# Designing a Minibinder for a GAF Domain-Containing Protein

The target is a GAF domain-containing protein, and the sequence shown may be one domain of it. The binder is a small helical protein of 73 residues. Every structure and every ranking here comes from computation; no experiment has tested any of it.

Target sequence: MPESIKITENSGKENKYVELIPQIKTLIEHENNLYANLANISAALKEVFNFWWVGFYLVDNRNDQELVLGPFQGPIACTRIKYGKGVCGSSWKERQTIVVPDVDKFPGHIACSSLSKSEIVVPILVEDKVIGVLDVDSEYLEHFDDLDKIYLENICSLISSKL

Starting binder sequence: DDPAPYEPSEEEREEMRAIVREDPSLADAYIAILNARERNREGLEAVARELERARGGGAVARLLRIVRRLLRR

A model of the two together, with the target as the first chain:
């Protein structure tokens, strides 16, 4: 059992993901409980990148029109997000990653936190069906780019592969 | 003393990122190529063997060429 995530000192964004992802694979390989794995992935991403907020929303099996807050790191967040609403609901509806350089310019943005300025949301897909989303928020404008998209999508595919 | 054997250049990294954008299933191979803990001859040879076994489209062949180039250093 790892005590902490090991990242090469002073590494850039890409190298952080490259070193992190194999450690995430190890962290989740012998655990099949979804909540445990999502909690550890949230903690690992927070530890390495110090994202202001990072966590998951999951489609509610009993109410197929809402995402429900799952494991996360960061400030208190919205508990439920409707299909098609906000960045998370839009990512769910579109079945695509959405990169938001400025949340104040995103139509219908749900302001769960007043300090978030940019956001990336990645759907977790199983056989073309979204089962949830990974949501990452930053206090800085334009914090997320194509590198974040590539690597966060890979992390979500690790989650999908265990389902 | 070679402090960074098999280090891809920024141009090579961008070339590989373009390949991964085209075929996201190759992200794991790309991560293995870049991983500092596995960036050695044995690690790159393992990636090459995996790519050789893959049912290849153009993206697999392109990534394999880059790995073989790194191995020639």
């Amino acid at each position: 059992m790892p005590e902490s995530i090991k990242i090469t000192e002073n590494s850039g964004k890409e190298n952080k993901y490259v070193e992190l992802i194999p450690q995430i694979k190890t962290l989740i390989e012998h655990e099949n409980n979804l909540y445990a794995n999502l909690a550890n992935i949230s903690a690992a991403l927070k530890e390495v990148f110090n994202f202001w907020w990072v966590g998951f929303y999951l489609v509610d099996n009993r109410n197929d029109q809402e995402l429900v807050l799952g494991p996360f790191q960061g400030p208190i967040a919205c508990t439920r997000i409707k299909y098609g609403k906000g960045v998370c609901g839009s990512s769910w509806k579109e079945r695509q990653t959405i990169v938001v350089p400025d949340v104040d310019k995103f139509p219908g943005h749900i302001a769960c936190s007043s300090l978030s300025k940019s956001e990336i949301v990645v759907p977790i897909l199983v056989e073309d069906k979204v089962i949830g989303v990974l949501d990452v928020d930053s206090e800085y404008l334009e914090h997320f780019d194509d590198l974040d998209k590539i690597y966060l999508e890979n992390i979500c595919s690790l989650i999908s592969s265990k389902l | 003393d070679d402090p960074a054997p098999y280090e891809p250049s920024e141009e090579e990294r961008e070339e590989m990122r373009a390949i991964v954008r085209e075929d996201p299933s190759l992200a794991d191979a790309y991560i293995a190529i870049l991983n500092a803990r596995e960036r050695n001859r044995e690690g790159l040879e393992a990636v090459a063997r995996e790519l050789e076994r893959a049912r290849g489209g153009g993206a697999v062949a392109r990534l394999l060429r880059i790995v073989r180039r790194l191995l020639r250093r």

## The site

The target offers mostly helical surface. Glu14, Asn15, Val18, Glu19, Ile21, Pro22 and Lys25 line one stretch, and Asp146, Leu147, Ile150, Tyr151 and Asn154 line another. The site therefore mixes greasy patches with charged residues, mostly acidic, with Lys25 as a basic exception.

The binder meets it with helices 1 and 2. In helix 1, Arg13 and Arg17 form salt bridges with target Glu14, and Arg21 forms one with target Asp146. In helix 2, Asp28 pairs with target Lys25, while Ile31 and Leu34 cover nonpolar surface.

Each mutant below is compared with the working design, meaning the best design so far. Try to guess each outcome before reading on.

## Ile31Asn and Leu34Met

Both swaps fall in binder helix 2. Ile31 lies against target Val18, Ile21, Pro22 and Tyr151; Leu34 touches target Glu14 and Val18.

The mutant scores below the working design, which stays unchanged. The model no longer settles on a reliable placement, so no new contacts can be read. Asparagine is polar and probably suits this greasy pocket poorly, though the two swaps are not separated.

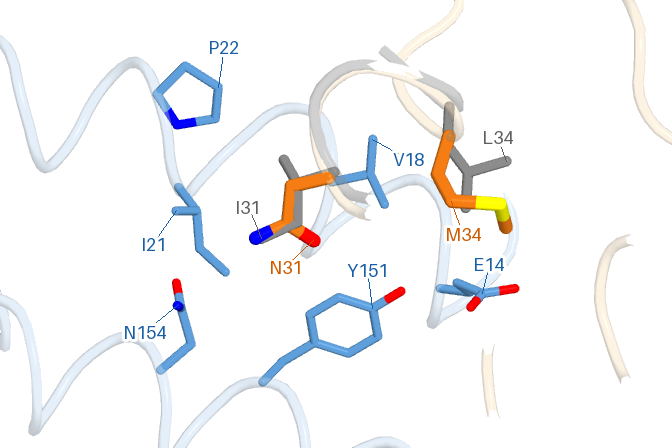
Ile31Asn and Leu34Met laid onto the earlier design's pose, with old side chains gray, new ones orange, and target residues including Val18, Ile21, Pro22 and Tyr151 blue. These views use one predicted model apiece and draw its polar contacts as dashes; only those that persist from model to model count as bonds in the text.

## Asp28Trp, Asn35Asp and Arg37Lys

Asp28 makes a salt bridge with target Lys25 and a hydrogen bond to target Asn154. In the loop after helix 2, Asn35 grazes target Val18 and Pro22, and Arg37 grazes target Lys6.

Predicted affinity decreases sharply, and the swaps are dropped. The mutant's pose is too uncertain to interpret. One likely factor is that tryptophan has no negative charge to offer Lys25.

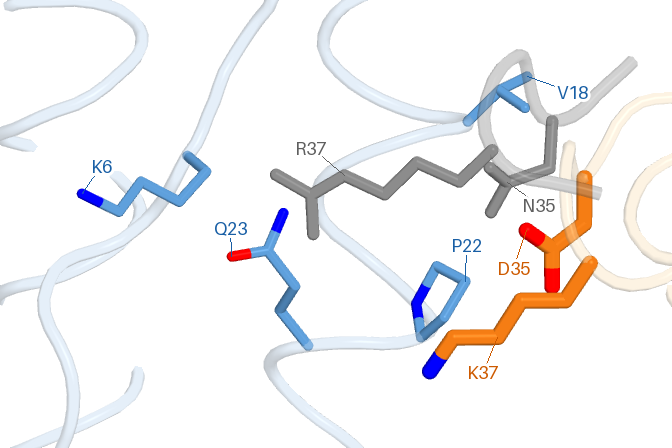
Asn35Asp and Arg37Lys, drawn with target Lys6, Val18, Pro22 and Gln23.

## Arg13Lys, Ile31Val and Arg37Glu

Arg13 holds its salt bridge with target Glu14, Ile31 fills its nonpolar pocket, and Arg37 makes only slight contact with target Lys6.

This mutant is predicted to destabilize the complex, so the working design stands. Again there is no dependable pose. Two of the swaps are conservative and the third reverses a charge, but nothing here shows which one matters.

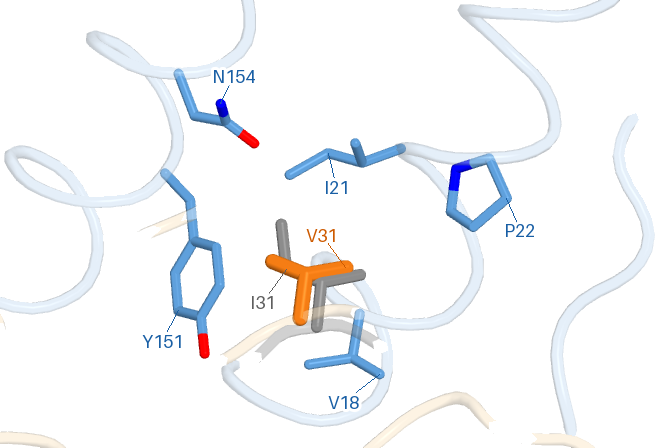
Ile31Val, drawn with target Val18, Ile21, Pro22, Tyr151 and Asn154.

## Ala27Met and Ala54Arg

Ala27, in helix 2, touches only target Asn154. Ala54, in helix 3, has no steady contact with the target.

The mutant scores above the starting design and becomes the working design. Met27 now reaches target Ile150 and Tyr151 as well as Asn154, while Arg54 still touches nothing. There are costs: Asp28 loses its hydrogen bond to Asn154, Arg21 loses its close contact with Asp146, Ile31 moves off Tyr151, and binder Glu10 comes near target Glu14, a like charge. The longer nonpolar side chain probably helps by covering more greasy surface.

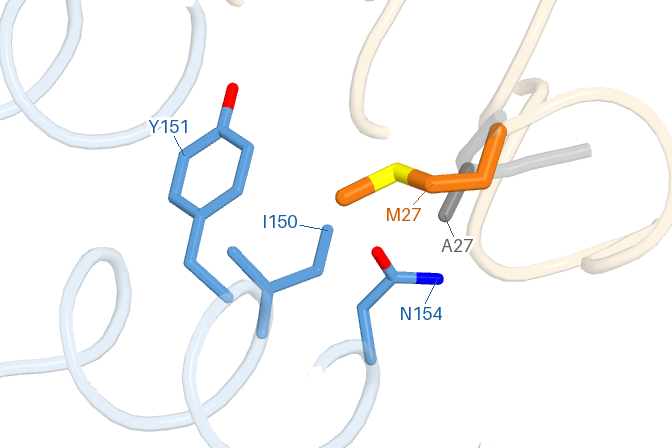
Ala27Met, drawn with target Ile150, Tyr151 and Asn154.

## Pro3Asp, Ile19Ala and Tyr30Leu

Tyr30, in helix 2, hydrogen-bonds to target Glu14. Pro3 and Ile19 have no steady target contact.

Predicted affinity increases, and all three swaps are carried forward. Leu30 gives up the hydrogen bond and rests against target Tyr151. Elsewhere, Arg17 now lies along Glu14, Val20 meets Ile150, and Glu10 is no longer crowded against Glu14. Leucine may suit the nonpolar face of Tyr151, but the other two swaps could also contribute.

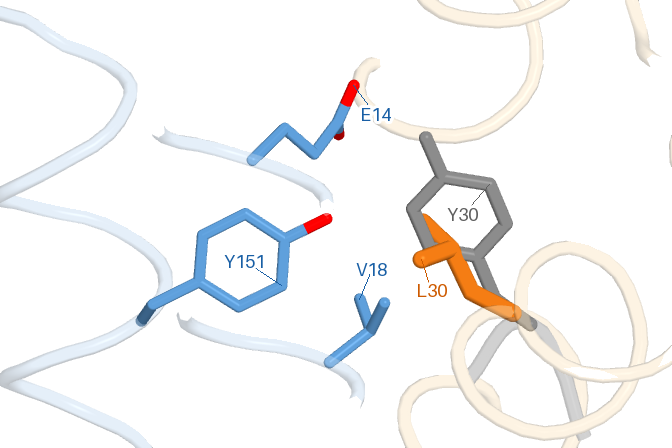
Tyr30Leu, drawn with target Glu14, Val18 and Tyr151.

## Asp28Arg and Arg37Leu

Asp28 still pairs with target Lys25, and Arg37 now brushes target Asn15.

The mutant is expected to hurt binding, and the working design is kept. Neither new side chain holds a steady target contact. Arginine carries the same charge as Lys25, so a salt bridge becomes repulsion, which is a plausible reason for the drop.

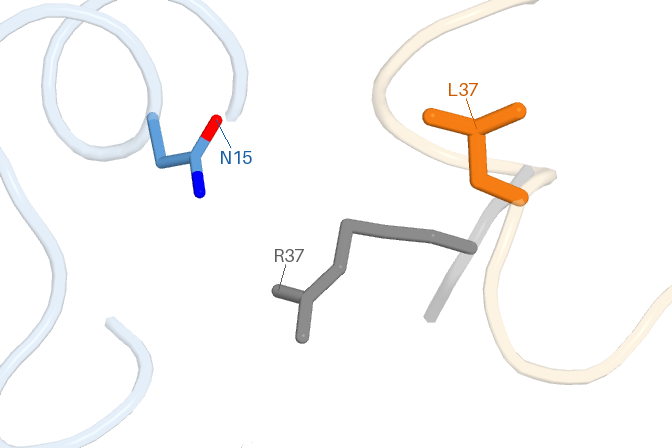
Arg37Leu, drawn with target Asn15.

## Arg21Leu and Leu34Tyr

Arg21 lightly touches target Asp146 and Ile150. Leu34 covers target Glu14 and Val18.

This pair scores below the working design and is set aside, although both new residues find partners. Leu21 meets Ile150; Tyr34 keeps both of leucine's contacts and adds a hydrogen bond to Glu14; Arg37 gains one to Asn15. Meanwhile Arg13 loses its hydrogen bond to Asn15, Val20 leaves Ile150, and Asn35 loses its bond to the backbone of Val18. The local gains may simply not repay those losses.

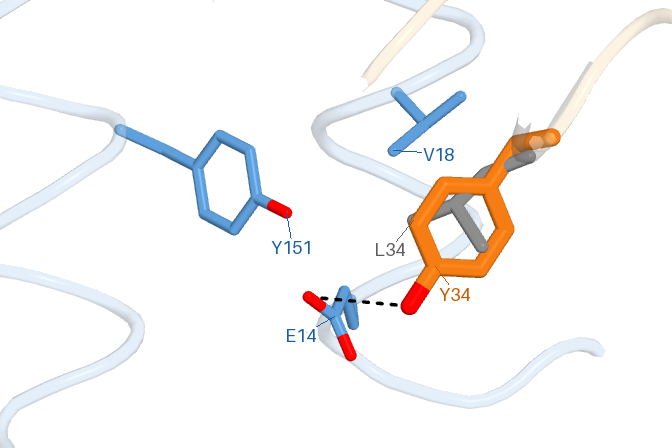
Leu34Tyr, drawn with target Glu14, Val18 and Tyr151.

## Arg17Phe, Val20Pro and Glu38Arg

Arg17 does two jobs: a salt bridge with target Glu14, and contact along Leu147 and Ile150. Val20 touches Ile150. Glu38, in the loop, sits near target Glu19, a like charge.

The mutant is predicted to destabilize the complex strongly, and none of it is kept. No trustworthy pose remains. Proline tends to disrupt helices, so Val20Pro is a likely contributor, but phenylalanine also removes a charge that pairs with Glu14.

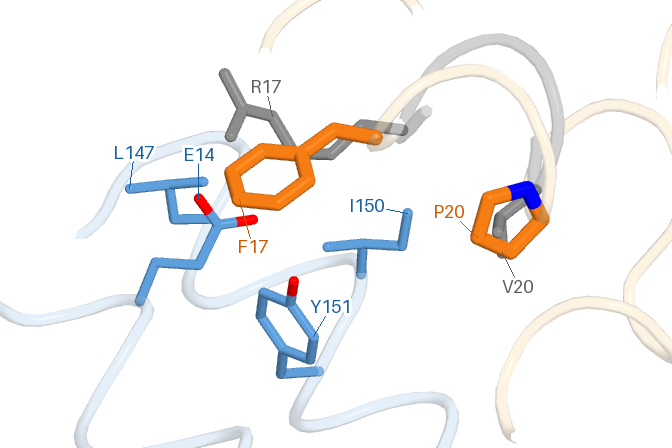
Arg17Phe and Val20Pro laid onto the earlier design's pose, drawn with target Glu14, Leu147, Ile150 and Tyr151.

## Met27Leu, Leu30Pro and Asn35Asp

Met27 covers target Ile150, Tyr151 and Asn154, and Leu30 rests on Tyr151. Asn35 touches Val18 and hydrogen-bonds to its backbone.

Predicted affinity falls a long way, leaving the working design in place. The interface cannot be read with confidence. Proline within helix 2 is the most disruptive change on general grounds, though its effect is not isolated.

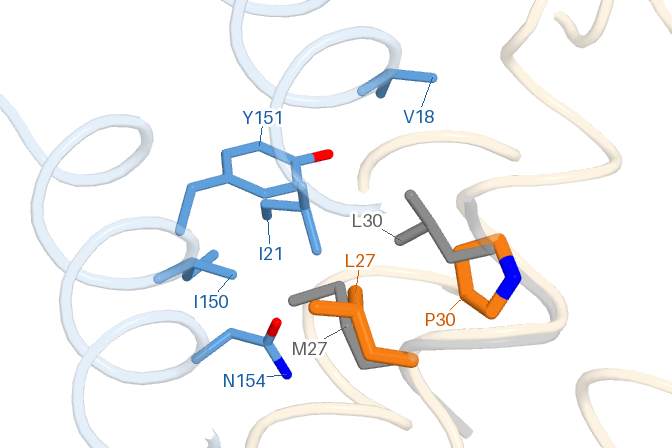
Met27Leu and Leu30Pro, drawn with target Val18, Ile21, Ile150, Tyr151 and Asn154.

## Arg13Lys, Arg17Tyr and Leu34Lys

Arg13 has a salt bridge with target Glu14 and a hydrogen bond to Asn15. Arg17 also pairs with Glu14 and spans Leu147 and Ile150, while Leu34 covers Glu14 and Val18.

The mutant scores far below the working design and is discarded. Lys13 finds no steady contact. Tyr17 keeps its neighbors and hydrogen-bonds to Glu14, but without a salt bridge. Lys34 gains a salt bridge with Glu14 and loses Val18. The backbone of binder Pro24 gains a hydrogen bond to Asn154, yet Val20 and Met27 both leave Ile150, and Asn35 loses its bond to Val18's backbone. Trading nonpolar cover for charge at position 34 may be part of the cost.

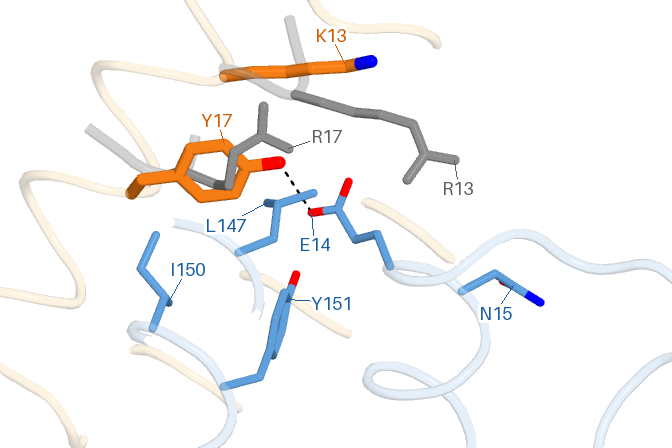
Arg17Tyr and Arg13Lys, drawn with target Glu14, Asn15, Leu147, Ile150 and Tyr151.

## Met27Ser and Ile31Thr

Met27 covers target Ile150, Tyr151 and Asn154; Ile31 covers Val18, Ile21 and Pro22.

These swaps are expected to hurt badly, and the working design remains. The model gives no firm pose. Both replacements are smaller and more polar, so they probably leave greasy target surface poorly covered.

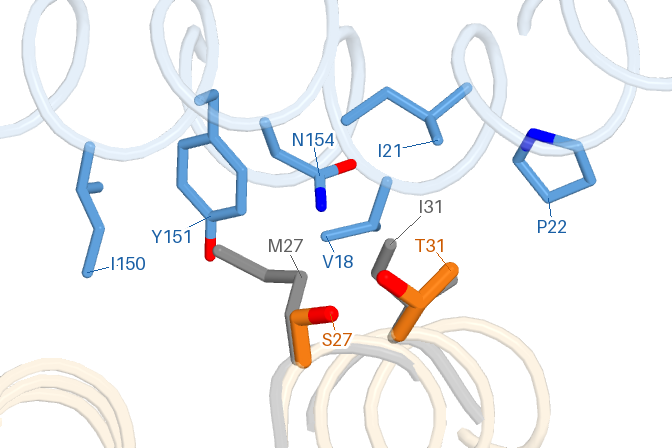
Ile31Thr and Met27Ser laid onto the earlier design's pose, drawn with target Val18, Ile21, Pro22, Ile150, Tyr151 and Asn154.

## Leu30Tyr and Asn35Tyr

Leu30 rests on target Tyr151. Asn35 touches Val18 and bonds to its backbone. The first swap restores the starting residue at position 30.

Far below the working design is where this mutant scores, and it goes no further. Its contacts cannot be assigned. Tyrosine is much larger than asparagine and may not fit at position 35, but the pair is not separated.

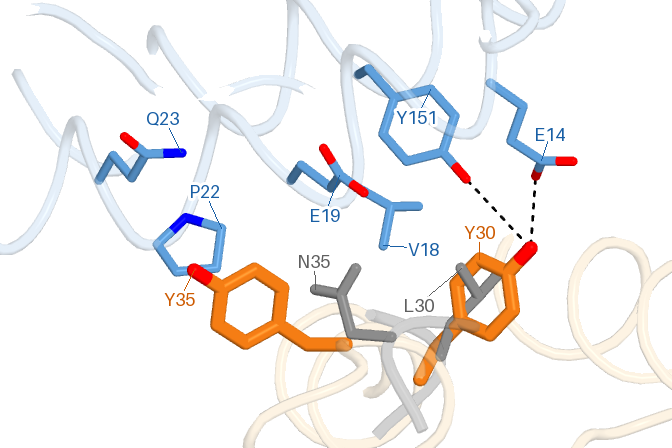
Asn35Tyr and Leu30Tyr, drawn with target residues including Glu14, Val18, Glu19, Pro22 and Tyr151.

## Arg13Ala and Leu30Gly

Arg13 binds target Glu14 and Asn15 through its salt bridge and hydrogen bond; Leu30 covers Tyr151.

Predicted affinity decreases, and the swaps are rejected. Neither Ala13 nor Gly30 keeps a steady target contact. Arg37 gains contact with Glu19, while Leu34 loses Glu14. The simplest inference is that both swaps remove side chains that were doing work.

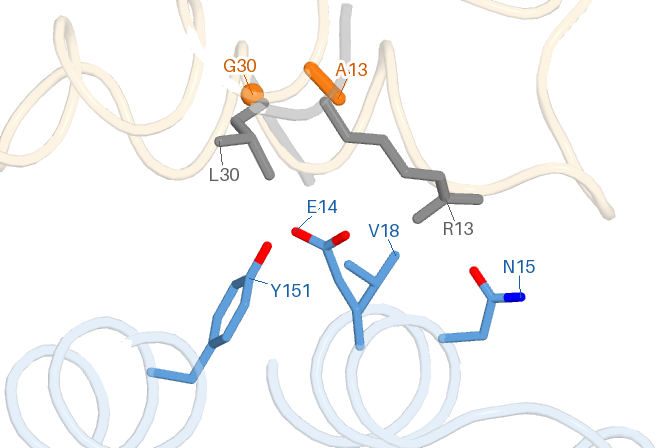
Arg13Ala and Leu30Gly, drawn with target Glu14, Asn15, Val18 and Tyr151.

## Leu30Trp and Leu34Phe

Leu30 lies on target Tyr151, and Leu34 on Glu14 and Val18. Both swaps bring in larger aromatic side chains.

The mutant is predicted to destabilize the complex by a large margin, so the leucines stay. Trp30 touches Val18 and hydrogen-bonds to Tyr151; Phe34 touches Asn15 and Val18. Asn35 loses both its contacts with Val18, perhaps because the added bulk crowds it out.

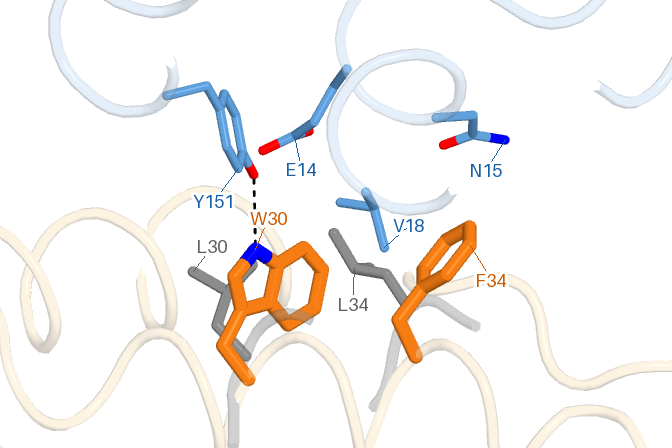
Leu34Phe and Leu30Trp, drawn with target Glu14, Asn15, Val18 and Tyr151.

## Pro5Glu and Val60Ala

Pro5 lies in a loop and Val60 in helix 4. Neither has a steady contact with the target.

This mutant is predicted to stabilize the complex and becomes the working design. The new residues still touch nothing on the target. Arg37 gains contact with Glu19, but Glu10 again nears Glu14, Ile31 leaves Val18, and Asn35 loses its bond to Val18's backbone. These contacts do not explain the gain.

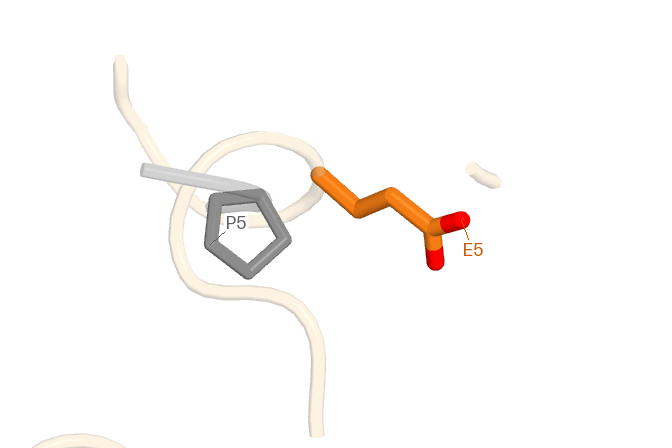
Pro5Glu, with no target residue close enough to be drawn.

## Met27Trp and Leu34Phe

Met27 covers target Ile150, Tyr151 and Asn154; Leu34 covers Glu14 and Val18.

The mutant scores far below the working design, which is retained. Yet Trp27 and Phe34 touch the same target residues as before. Arg21 gains Ile150 and Ile31 regains Val18, while Arg13 loses its bond to Asn15, Val20 leaves Ile150, and Ile31 leaves Ile21. Extra bulk may disturb the neighbors, but the contacts alone hardly account for so large a drop.

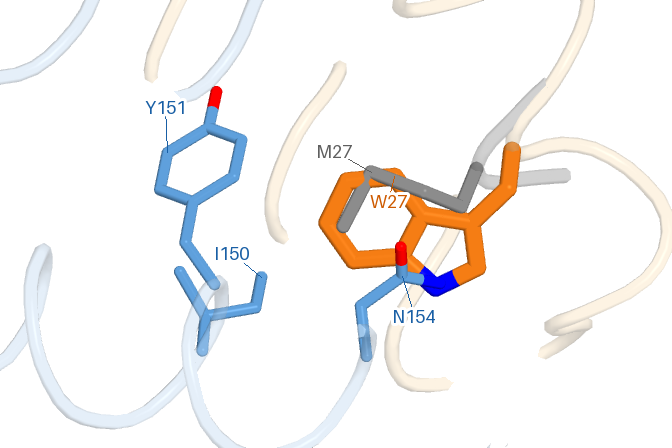
Met27Trp, drawn with target Ile150, Tyr151 and Asn154.

## The final design

The best design overall is the one that took in Pro5Glu and Val60Ala on top of the earlier accepted swaps. It scores far above the starting design, and its predicted interface is confident.

Final binder sequence: DDDAEYEPSEEEREEMRAAVREDPSLMDALIAILNARERNREGLEAVARELERRRGGGAAARLLRIVRRLLRR

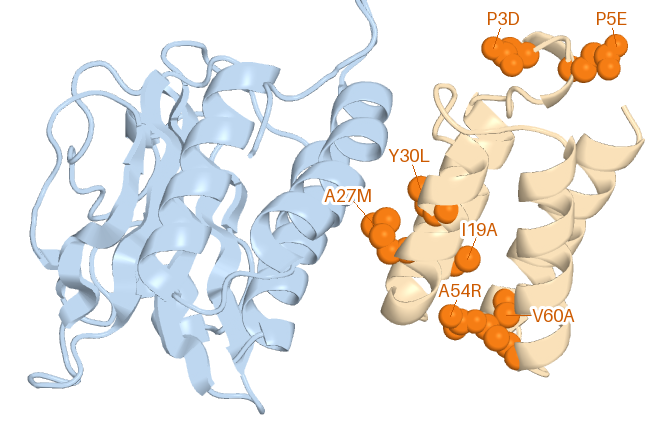
The whole final complex, with the target pale blue, the binder pale orange, and side chains that differ from the start shown as orange spheres.

## What this target wants from a binder

Nearly every mutant combines swaps at the interface, so these lessons are what the predictions favor, not isolated effects.

Facing target Glu14, the predictions favor arginine at binder positions 13 and 17. Lysine or alanine at 13, and phenylalanine or tyrosine at 17, appear only in mutants that score lower. At position 28, keep a negative charge for target Lys25; tryptophan and arginine both come with losses.

Along helix 2, favor mid-sized nonpolar side chains: methionine at 27, leucine at 30, isoleucine at 31 and leucine at 34. They cover the surface formed by Val18, Ile21, Pro22, Ile150 and Tyr151. Polar, much smaller or bulky aromatic replacements there fare worse in combination, and so do some close relatives, such as valine at 31. Keep valine at 20 and asparagine at 35, where the few alternatives tried accompany large drops.

Avoid proline inside the helices, and do not judge a swap by its own new contacts alone: several mutants gain a bond and still score lower. Finally, positions away from the interface deserve attention, since one improvement came entirely from residues that never touch the target.